# Redesigning a minibinder against a bacterial nucleotidyltransferase family protein

The target is a bacterial nucleotidyltransferase family protein.

Target sequence: MKTLDPLLRQRLEALKSRYLSEGFVLVGVFGSVARGDDTPDSDIDLLYQVVEPFFQKHGGFDAFVRLEEIKHELTAALRREVDLAPCNNNNRILREEIERDLIHV

Starting binder: SRKKALILMIKLIKRIKNGDKDVDVDYLIIFLYFVDELKNDDEMLSKLSDEQLEIFKELVKEAKEVESIDEIYDMQQKNADEIIDILETLKENQ

Here is the predicted structure of the unmutated complex.
Amino acid sequence: MKTLDPLLRQRLEALKSRYLSEGFVLVGVFGSVARGDDTPDSDIDLLYQVVEPFFQKHGGFDAFVRLEEIKHELTAALRREVDLAPCNNNNRILREEIERDLIHV
Amino acid sequence: SRKKALILMIKLIKRIKNGDKDVDVDYLIIFLYFVDELKNDDEMLSKLSDEQLEIFKELVKEAKEVESIDEIYDMQQKNADEIIDILETLKENQ
């Protein structure tokens, strides 16, 4: 059974709590980090969901900027490159990888 | 800022114009919220020419009719040059 490094899980759970109120939901980790075969150079693959409160709080103009800001803030906080995938993605290969590997946070 | 948002939107539409299918779905959806927000922003709309405003009104109609992610993408790709023109005008007036 594969599990996340406890320190990484703790950091991700704190980050999830940080953005929840504005409608950005960090769902989990997938890819090499979730499988346990990552290296120090590996990107962290994160699954996220943006929900209606996000758009109500930010509008169309600010939502563009805020989503980019959140992506950069996650990279800075985790000190590794972050690849974000939305839950509603259109990539079949990506969806299959997520279904296979996802560890919820 | 509004100017930064407009710059990002222009980059998005240019990618769509060029057939880039890797565009994040959330940004496609955010564009629809932007159109809905802009249609009620008289100050921003006043910066558009009469021709640009007519084009924007048609975009609003099309935005209400899309029913899938593919249709949202196709709408933005079909209208890319007009959208970029409108966004550039709005950007230069920020």
């Amino acid at each position: 059974m594969k599990t996340l490094d406890p320190l990484l899980r703790q950091r991700l759970e704190a980050l999830k709590s940080r953005y929840l109120s504005e409608g950005f939901v960090l769902v989990g980790v997938f890819g090499s980090v979730a499988r346990g075969d990552d290296t120090p150079d590996s990107d962290i693959d994160l699954l996220y969901q943006v929900v209606e409160p996000f758009f109500q709080k930010h509008g169309g103009f600010d939502a563009f900027v805020r989503l980019e800001e959140i992506k950069h803030e996650l990279t800075a906080a985790l000190r590794r490159e972050v690849d974000l995938a939305p839950c509603n993605n259109n990539n079949r290969i990506l969806r299959e990888e997520i279904e296979r590997d996802l560890i919820h946070v | 800022s509004r100017k930064k948002a407009l710059i990002l939107m222009i980059k998005l539409i240019k990618r769509i114009k060029n057939g880039d299918k890797d565009v994040d779905v959330d940004y496609l959806i955010i564009f629809l919220y932007f159109v809905d927000e802009l249609k009620n922003d008289d100050e921003m709309l006043s910066k558009l020419s009469d021709e640009q405003l007519e084009i924007f009104k048609e975009l609003v109609k099309e935005a209400k009719e899309v029913e899938s992610i593919d249709e949202i993408y196709d709408m933005q790709q079909k209208n890319a040059d007009e959208i970029i023109d409108i966004l550039e005008t709005l950007k230069e007036n920020q």

All structures and binding effects described here come from prediction, not measurement.

## Leu12Phe and Phe34Ser

Q: True or false: the binder changes Leu12Phe and Phe34Ser together favor binding.

A: True, by prediction, and this variant becomes the parent sequence. In helix 1, Phe12 keeps leucine's contact with target Phe64. In helix 2, Ser34 lies against target Gly60 and Phe61 as phenylalanine did, but also hydrogen-bonds to their backbone. Those bonds may help, though neither change is tested alone.

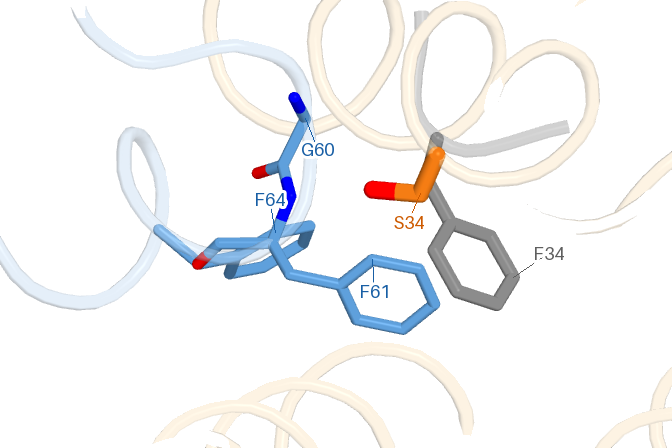
Phe34Ser beside target Gly60, Phe61 and Phe64, with the old side chain gray, the new one orange and target residues blue. The close-ups each come from a single predicted structure, whose polar contacts are dashed; a bond that most other predictions lack is treated as absent in the text.

## Tyr33His and Ser34Pro

Q: May I ask whether Tyr33His with Ser34Pro reduces the binder's hold?

A: Yes, the predicted hold is reduced, and the parent sequence stays. Tyr33 rested on target Phe55 and Ser34 bonded to the target's backbone, but this variant cannot be placed reliably. Proline lacks serine's hydroxyl and tends to disrupt helices, making it a plausible cause.

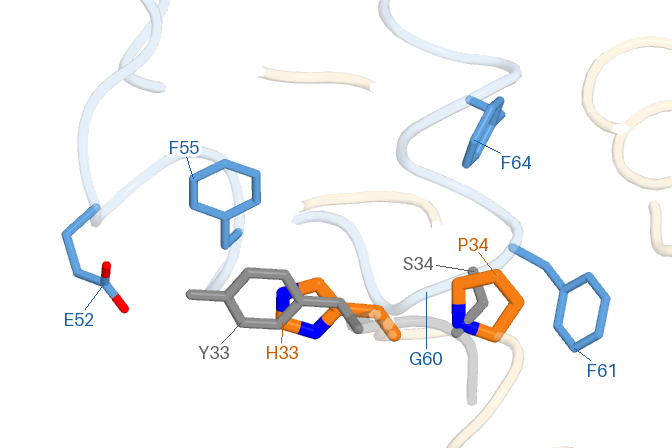
Tyr33His and Ser34Pro near target Phe55, Gly60 and Phe61.

## Val25Ser and Ile69Leu

Q: Gain, loss or no change from Val25Ser with Ile69Leu?

A: A predicted gain, and both are carried forward. Early in helix 2, Ser25 trades valine's packing against target Asn88 and Asn89 for a hydrogen bond to the Asn88 backbone. In helix 5, Leu69 extends isoleucine's contact with target Asn90 to Asn88 and Asn89. Either could improve the fit to this polar loop.

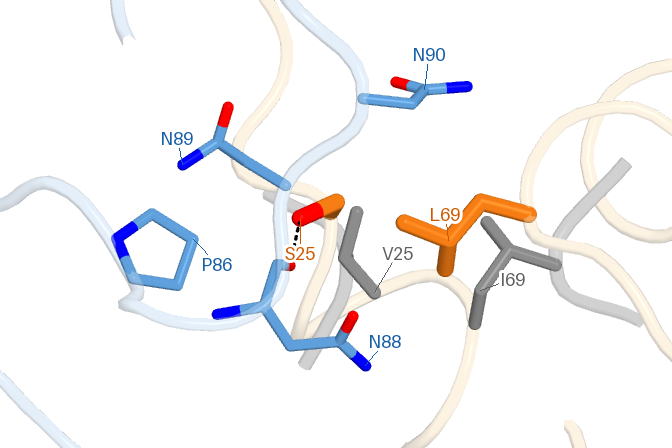
Val25Ser and Ile69Leu beside target Asn88, Asn89 and Asn90.

## Lys4Met and Ser25Pro

Q: Would Lys4Met with Ser25Pro make the binder better?

A: Probably not; the prediction is worse, so both are dropped. Met4, like lysine, touches target Val65. Pro25 meets target Asn88 and Asn89 but cannot donate serine's hydrogen bond, which may matter. Binder Asp26 also shifts its packing from target Tyr48 and Pro86 to Val50.

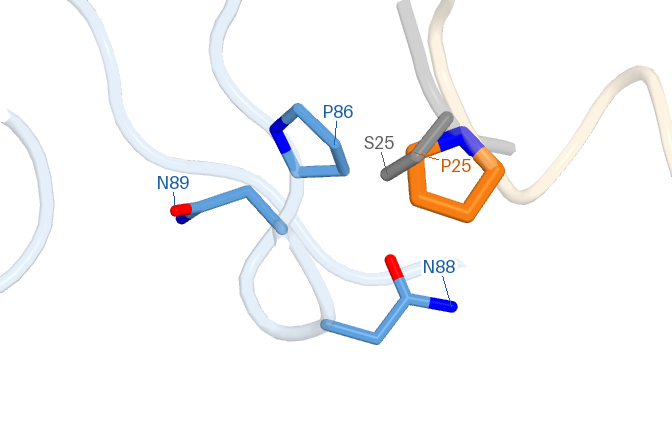
Ser25Pro beside target Pro86, Asn88 and Asn89.

## Leu8Trp

Q: Tell me plainly whether Leu8Trp helps or harms binding.

A: It is predicted to do great harm and is discarded. Trp8, in helix 1, keeps leucine's contacts with target Phe64 and Val65 and reaches Glu68. However, binder Phe31 loses target Phe64, and binder Leu69 loses Asn88 and Asn89. The bulky ring may push the surfaces out of register.

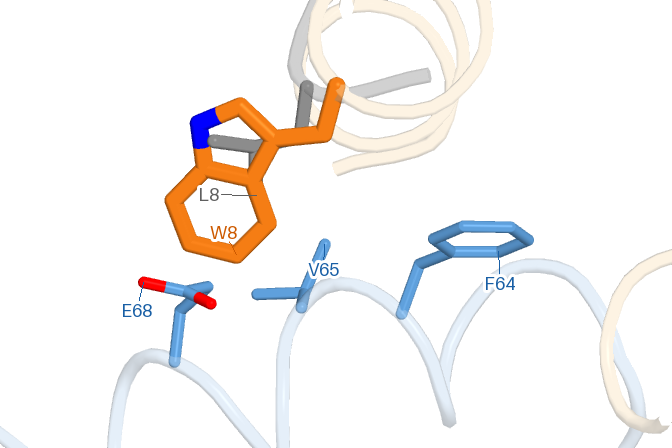
Leu8Trp against target Phe64, Val65 and Glu68.

## Lys4Ala

Q: How does Lys4Ala alter the interaction with the target?

A: The modelled interaction is diminished, so Lys4 stays. Lysine's long hydrocarbon stem rests on target Val65, which alanine scarcely reaches, and binder Asp26 also loses target Pro86. Side-chain length seems useful here.

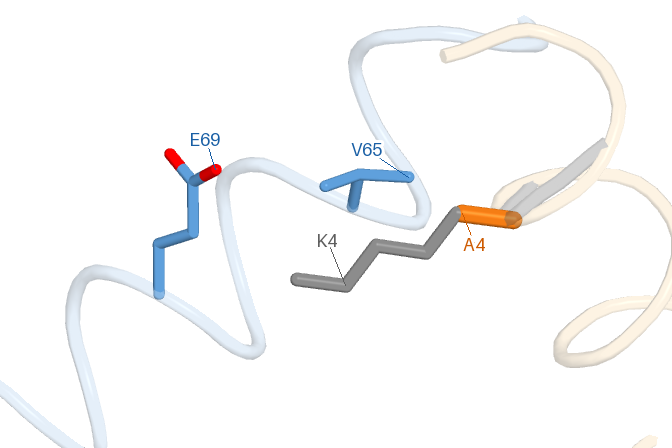
Lys4Ala near target Val65 and Glu69.

## Tyr33Lys

Q: True or false: Tyr33Lys favors binding.

A: True, as predicted, and Lys33 joins the parent sequence. Both side chains lie against target Phe55, so the contacts do not explain the gain. A positive charge near target Glu52 might help, but no salt bridge is seen.

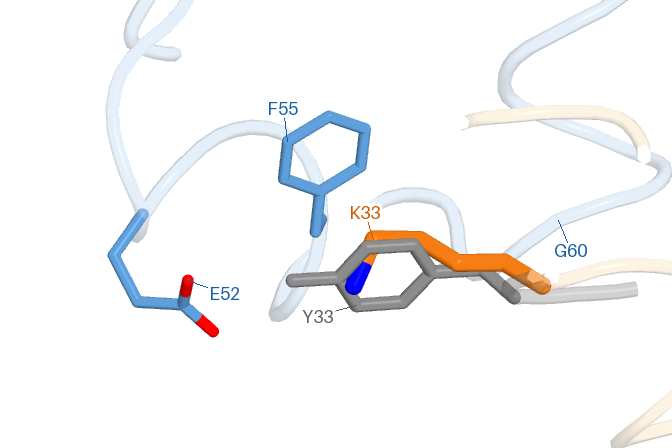
Tyr33Lys near target Glu52, Phe55 and Gly60.

## Met9Val and Ser34Tyr

Q: If you don't mind my asking, do Met9Val and Ser34Tyr loosen the binder's hold?

A: Yes, the computed hold is far weaker, and neither is kept. Met9 spans target Phe61 and Phe64, whereas the shorter valine reaches only Phe64. Tyr34 still touches target Gly60 and Phe61 but forfeits serine's backbone bonds, and binder Glu37 loses its bond to Phe61. Both changes may contribute.

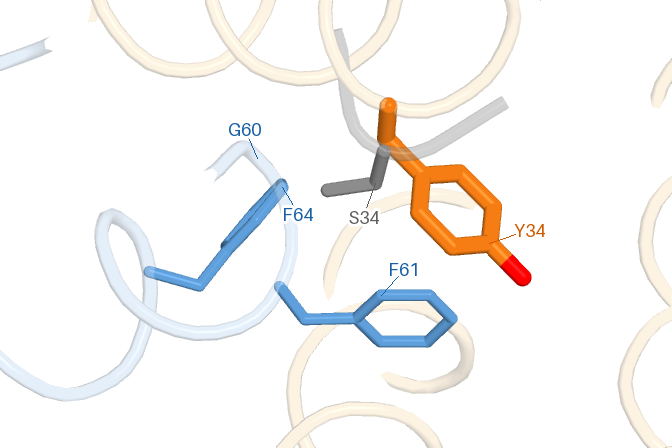
Ser34Tyr beside target Gly60, Phe61 and Phe64.

## Arg2Gln and Leu8Ile

Q: Is Arg2Gln with Leu8Ile a gain, a loss or no change?

A: A large predicted loss, leaving the parent sequence in place. Arg2 lay on target Phe61, and Leu8 on Phe64, Val65 and Glu68. The variant has no dependable bound arrangement to inspect. Glutamine's shorter reach or isoleucine's branching near the backbone could be responsible.

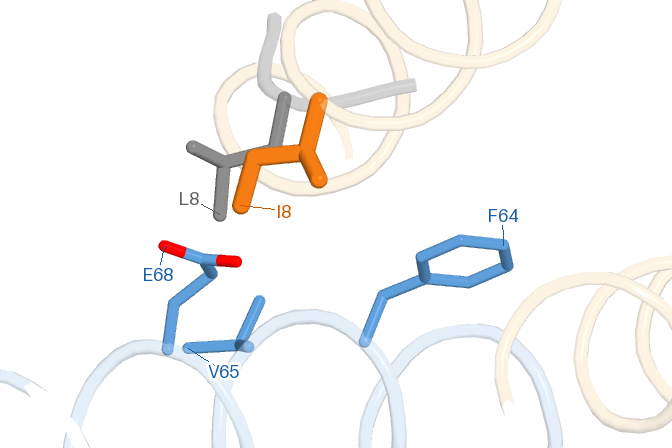
Leu8Ile near target Phe64, Val65 and Glu68.

## Asp26Met

Q: Would Asp26Met improve the binder?

A: Probably, yes; it is predicted to bind better and enters the parent sequence. Met26, in helix 2, gives up aspartate's hydrogen bond to target Tyr48, keeps the packing against Tyr48 and Pro86, and adds Val50 and Leu67. A flexible, nonpolar chain apparently suits this largely hydrophobic patch better than a carboxylate.

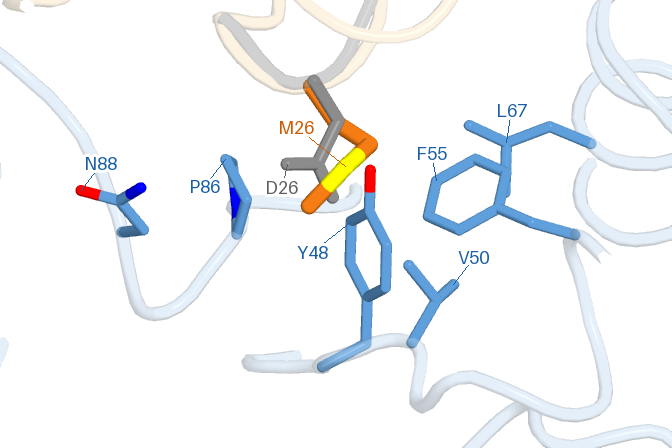
Asp26Met among target Tyr48, Val50, Leu67 and Pro86.

## Leu38Met

Q: Plainly, does Leu38Met help or harm?

A: Neither, really; predicted binding is about the same, so Leu38 stays. Both residues touch target Phe61, and binder Met44 now meets that ring too, without evident benefit. Either hydrophobic chain seems adequate.

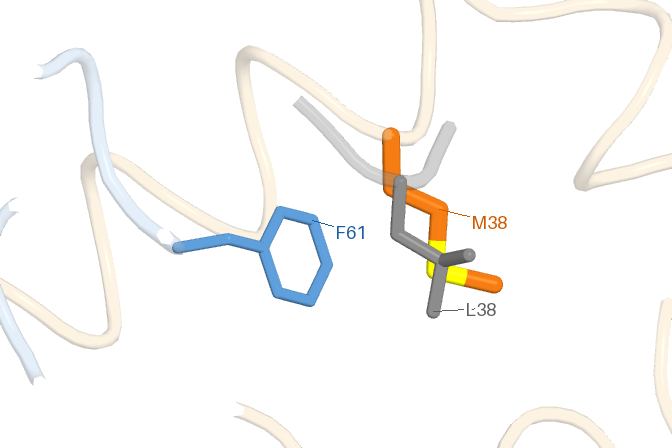
Leu38Met beside target Phe61.

## Arg2Lys and Glu37Gly

Q: What do Arg2Lys and Glu37Gly together do to the interaction?

A: They diminish it in the prediction and are set aside. Lys2 only grazes target Phe61, where arginine rested. Gly37 loses glutamate's packing on that ring and its hydrogen bonds to the Gly60 and Phe61 backbone. Glycine also tends to destabilize helices, but the two changes' effects cannot be separated.

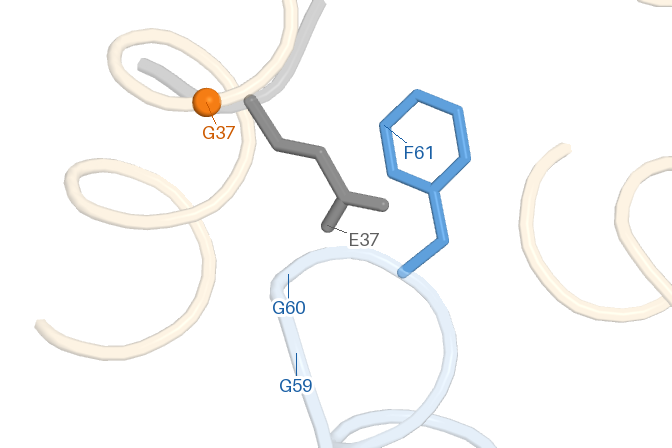
Glu37Gly near target Gly59, Gly60 and Phe61.

## Asp22Ala

Q: True or false: Asp22Ala favors binding.

A: False; predicted binding is essentially unaffected, and Asp22 remains. This loop residue only brushes target Asn91, and alanine makes no lasting contact, so there is probably little to lose.

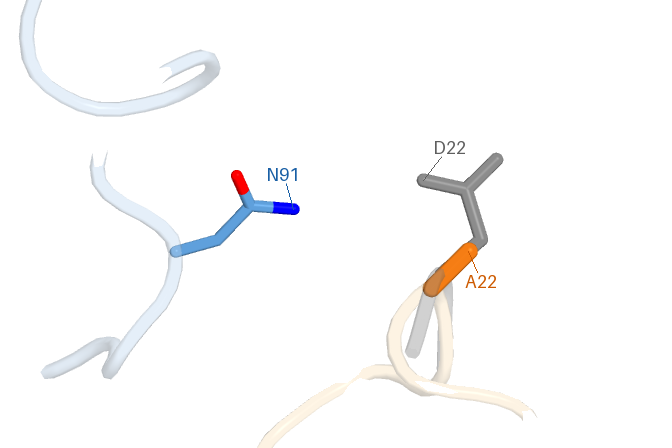
Asp22Ala near target Asn91.

## Ile30Tyr and Asp70Tyr

Q: Might I ask whether Ile30Tyr with Asp70Tyr weakens the hold?

A: Yes, the predicted hold falls sharply, and both are rejected. Ile30 nestles among target Phe55, Gly60, Ala63 and Phe64, while tyrosine keeps only Phe55. Tyr70 loses aspartate's hydrogen bond to target Asn90. Binder Ser25 loses its bond too, and Met26 leaves target Val50 and Leu67. Tyr30 may be too large for its hollow, though Tyr70 could share the blame.

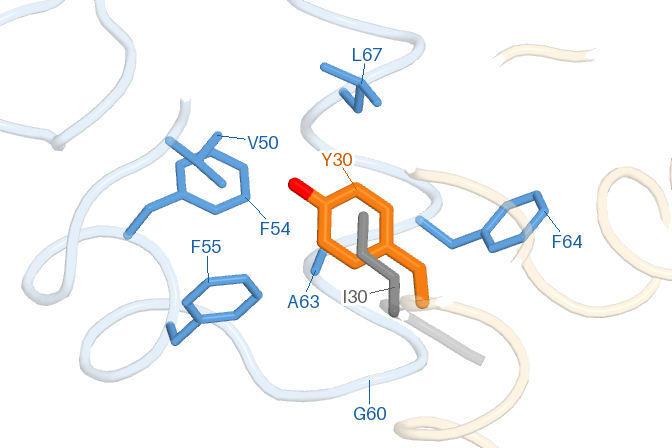
Ile30Tyr among target Phe55, Gly60, Ala63 and Phe64.

## Asp24Asn and Ser34Val

Q: Gain, loss or no change from Asp24Asn with Ser34Val?

A: A large computed loss, so the parent sequence stands. In the loop before helix 2, Asn24 keeps aspartate's hydrogen bond to target Tyr48 but loses its packing on Tyr48 and Pro86. Val34 touches target Gly60 and Phe61 without bonding to them, and binder Glu37 again loses its Phe61 bond. This is consistent with a useful hydroxyl at 34, although the lost charge at 24 may also matter.

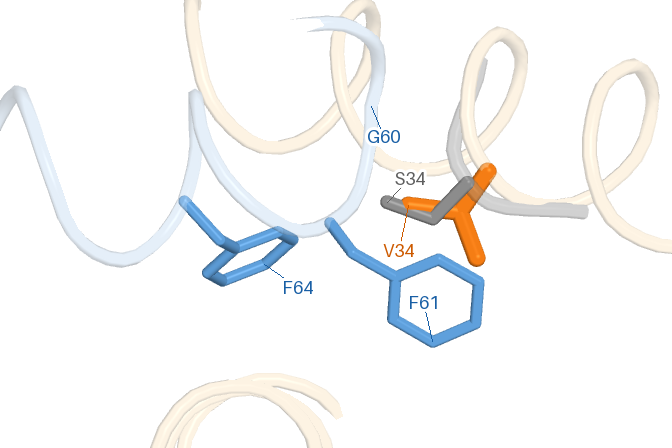
Ser34Val beside target Gly60, Phe61 and Phe64.

## Met26Arg

Q: Would Met26Arg make a better binder?

A: Probably not; the prediction looks far worse, and Met26 stays. Methionine covers target Tyr48, Val50, Leu67 and Pro86, but with arginine no reliable complex emerges. Since aspartate also fares worse than methionine, this patch likely disfavors charge of either sign.

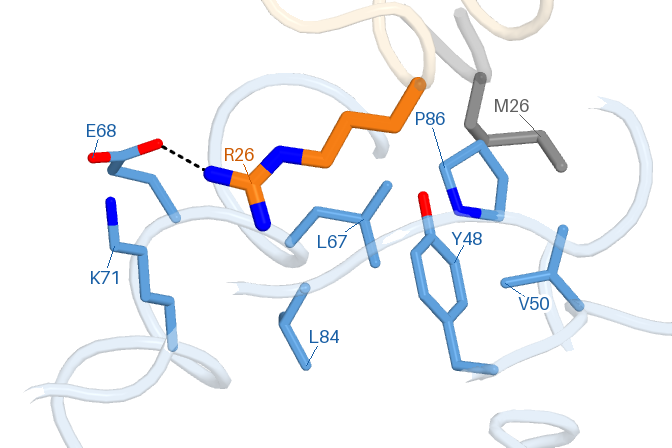
Met26Arg near target Tyr48, Val50, Leu67 and Pro86.

## Ile30Leu

Q: Tell me directly: does Ile30Leu help or harm binding?

A: Neither, by prediction, so Ile30 is retained. Leucine gives up target Gly60 but keeps Phe55, Ala63 and Phe64. The hollow appears to accept either aliphatic shape at this size.

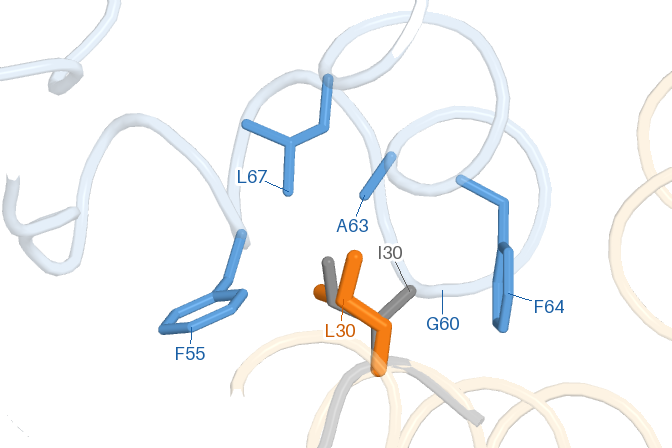
Ile30Leu among target Phe55, Gly60, Ala63 and Phe64.

## The resulting design and what the target favors

The best design carries Leu12Phe, Val25Ser, Asp26Met, Tyr33Lys, Phe34Ser and Ile69Leu. It is predicted to bind far better than the starting binder, with a confidently modelled interface.

Final binder: SRKKALILMIKFIKRIKNGDKDVDSMYLIIFLKSVDELKNDDEMLSKLSDEQLEIFKELVKEAKEVESLDEIYDMQQKNADEIIDILETLKENQ

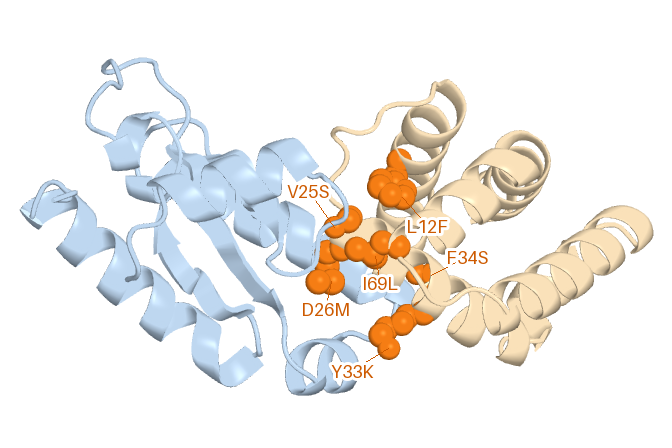
The final complex, with the target pale blue, the binder pale orange and side chains that differ from the start as orange spheres.

The predictions favor close hydrophobic cover of target Phe61, Phe64 and Val65 by binder Leu8, Met9, Phe12, Tyr27 and Leu38, flanked by the long chains of Arg2 and Lys4. They favor nonpolar methionine at binder position 26, isoleucine or leucine at 30, and lysine over tyrosine at 33.

Around this core, the favored design places hydrogen bonds: Ser34 and Glu37 to the backbone of target Gly60 and Phe61, Asp24 to Tyr48, Tyr27 to Glu68, Ser25 to Asn88, and Asp70 to Asn90, with Leu69 lying along that asparagine loop. Evidence for these bonds comes from paired changes or the modelled structure alone, so their individual worth is uncertain.

The predictions argue most directly against tryptophan at binder position 8, alanine at 4 and a charge at 26. More tentatively, they discourage proline at 25 or 34, a large ring at 30, and giving up Ser34 or Glu37.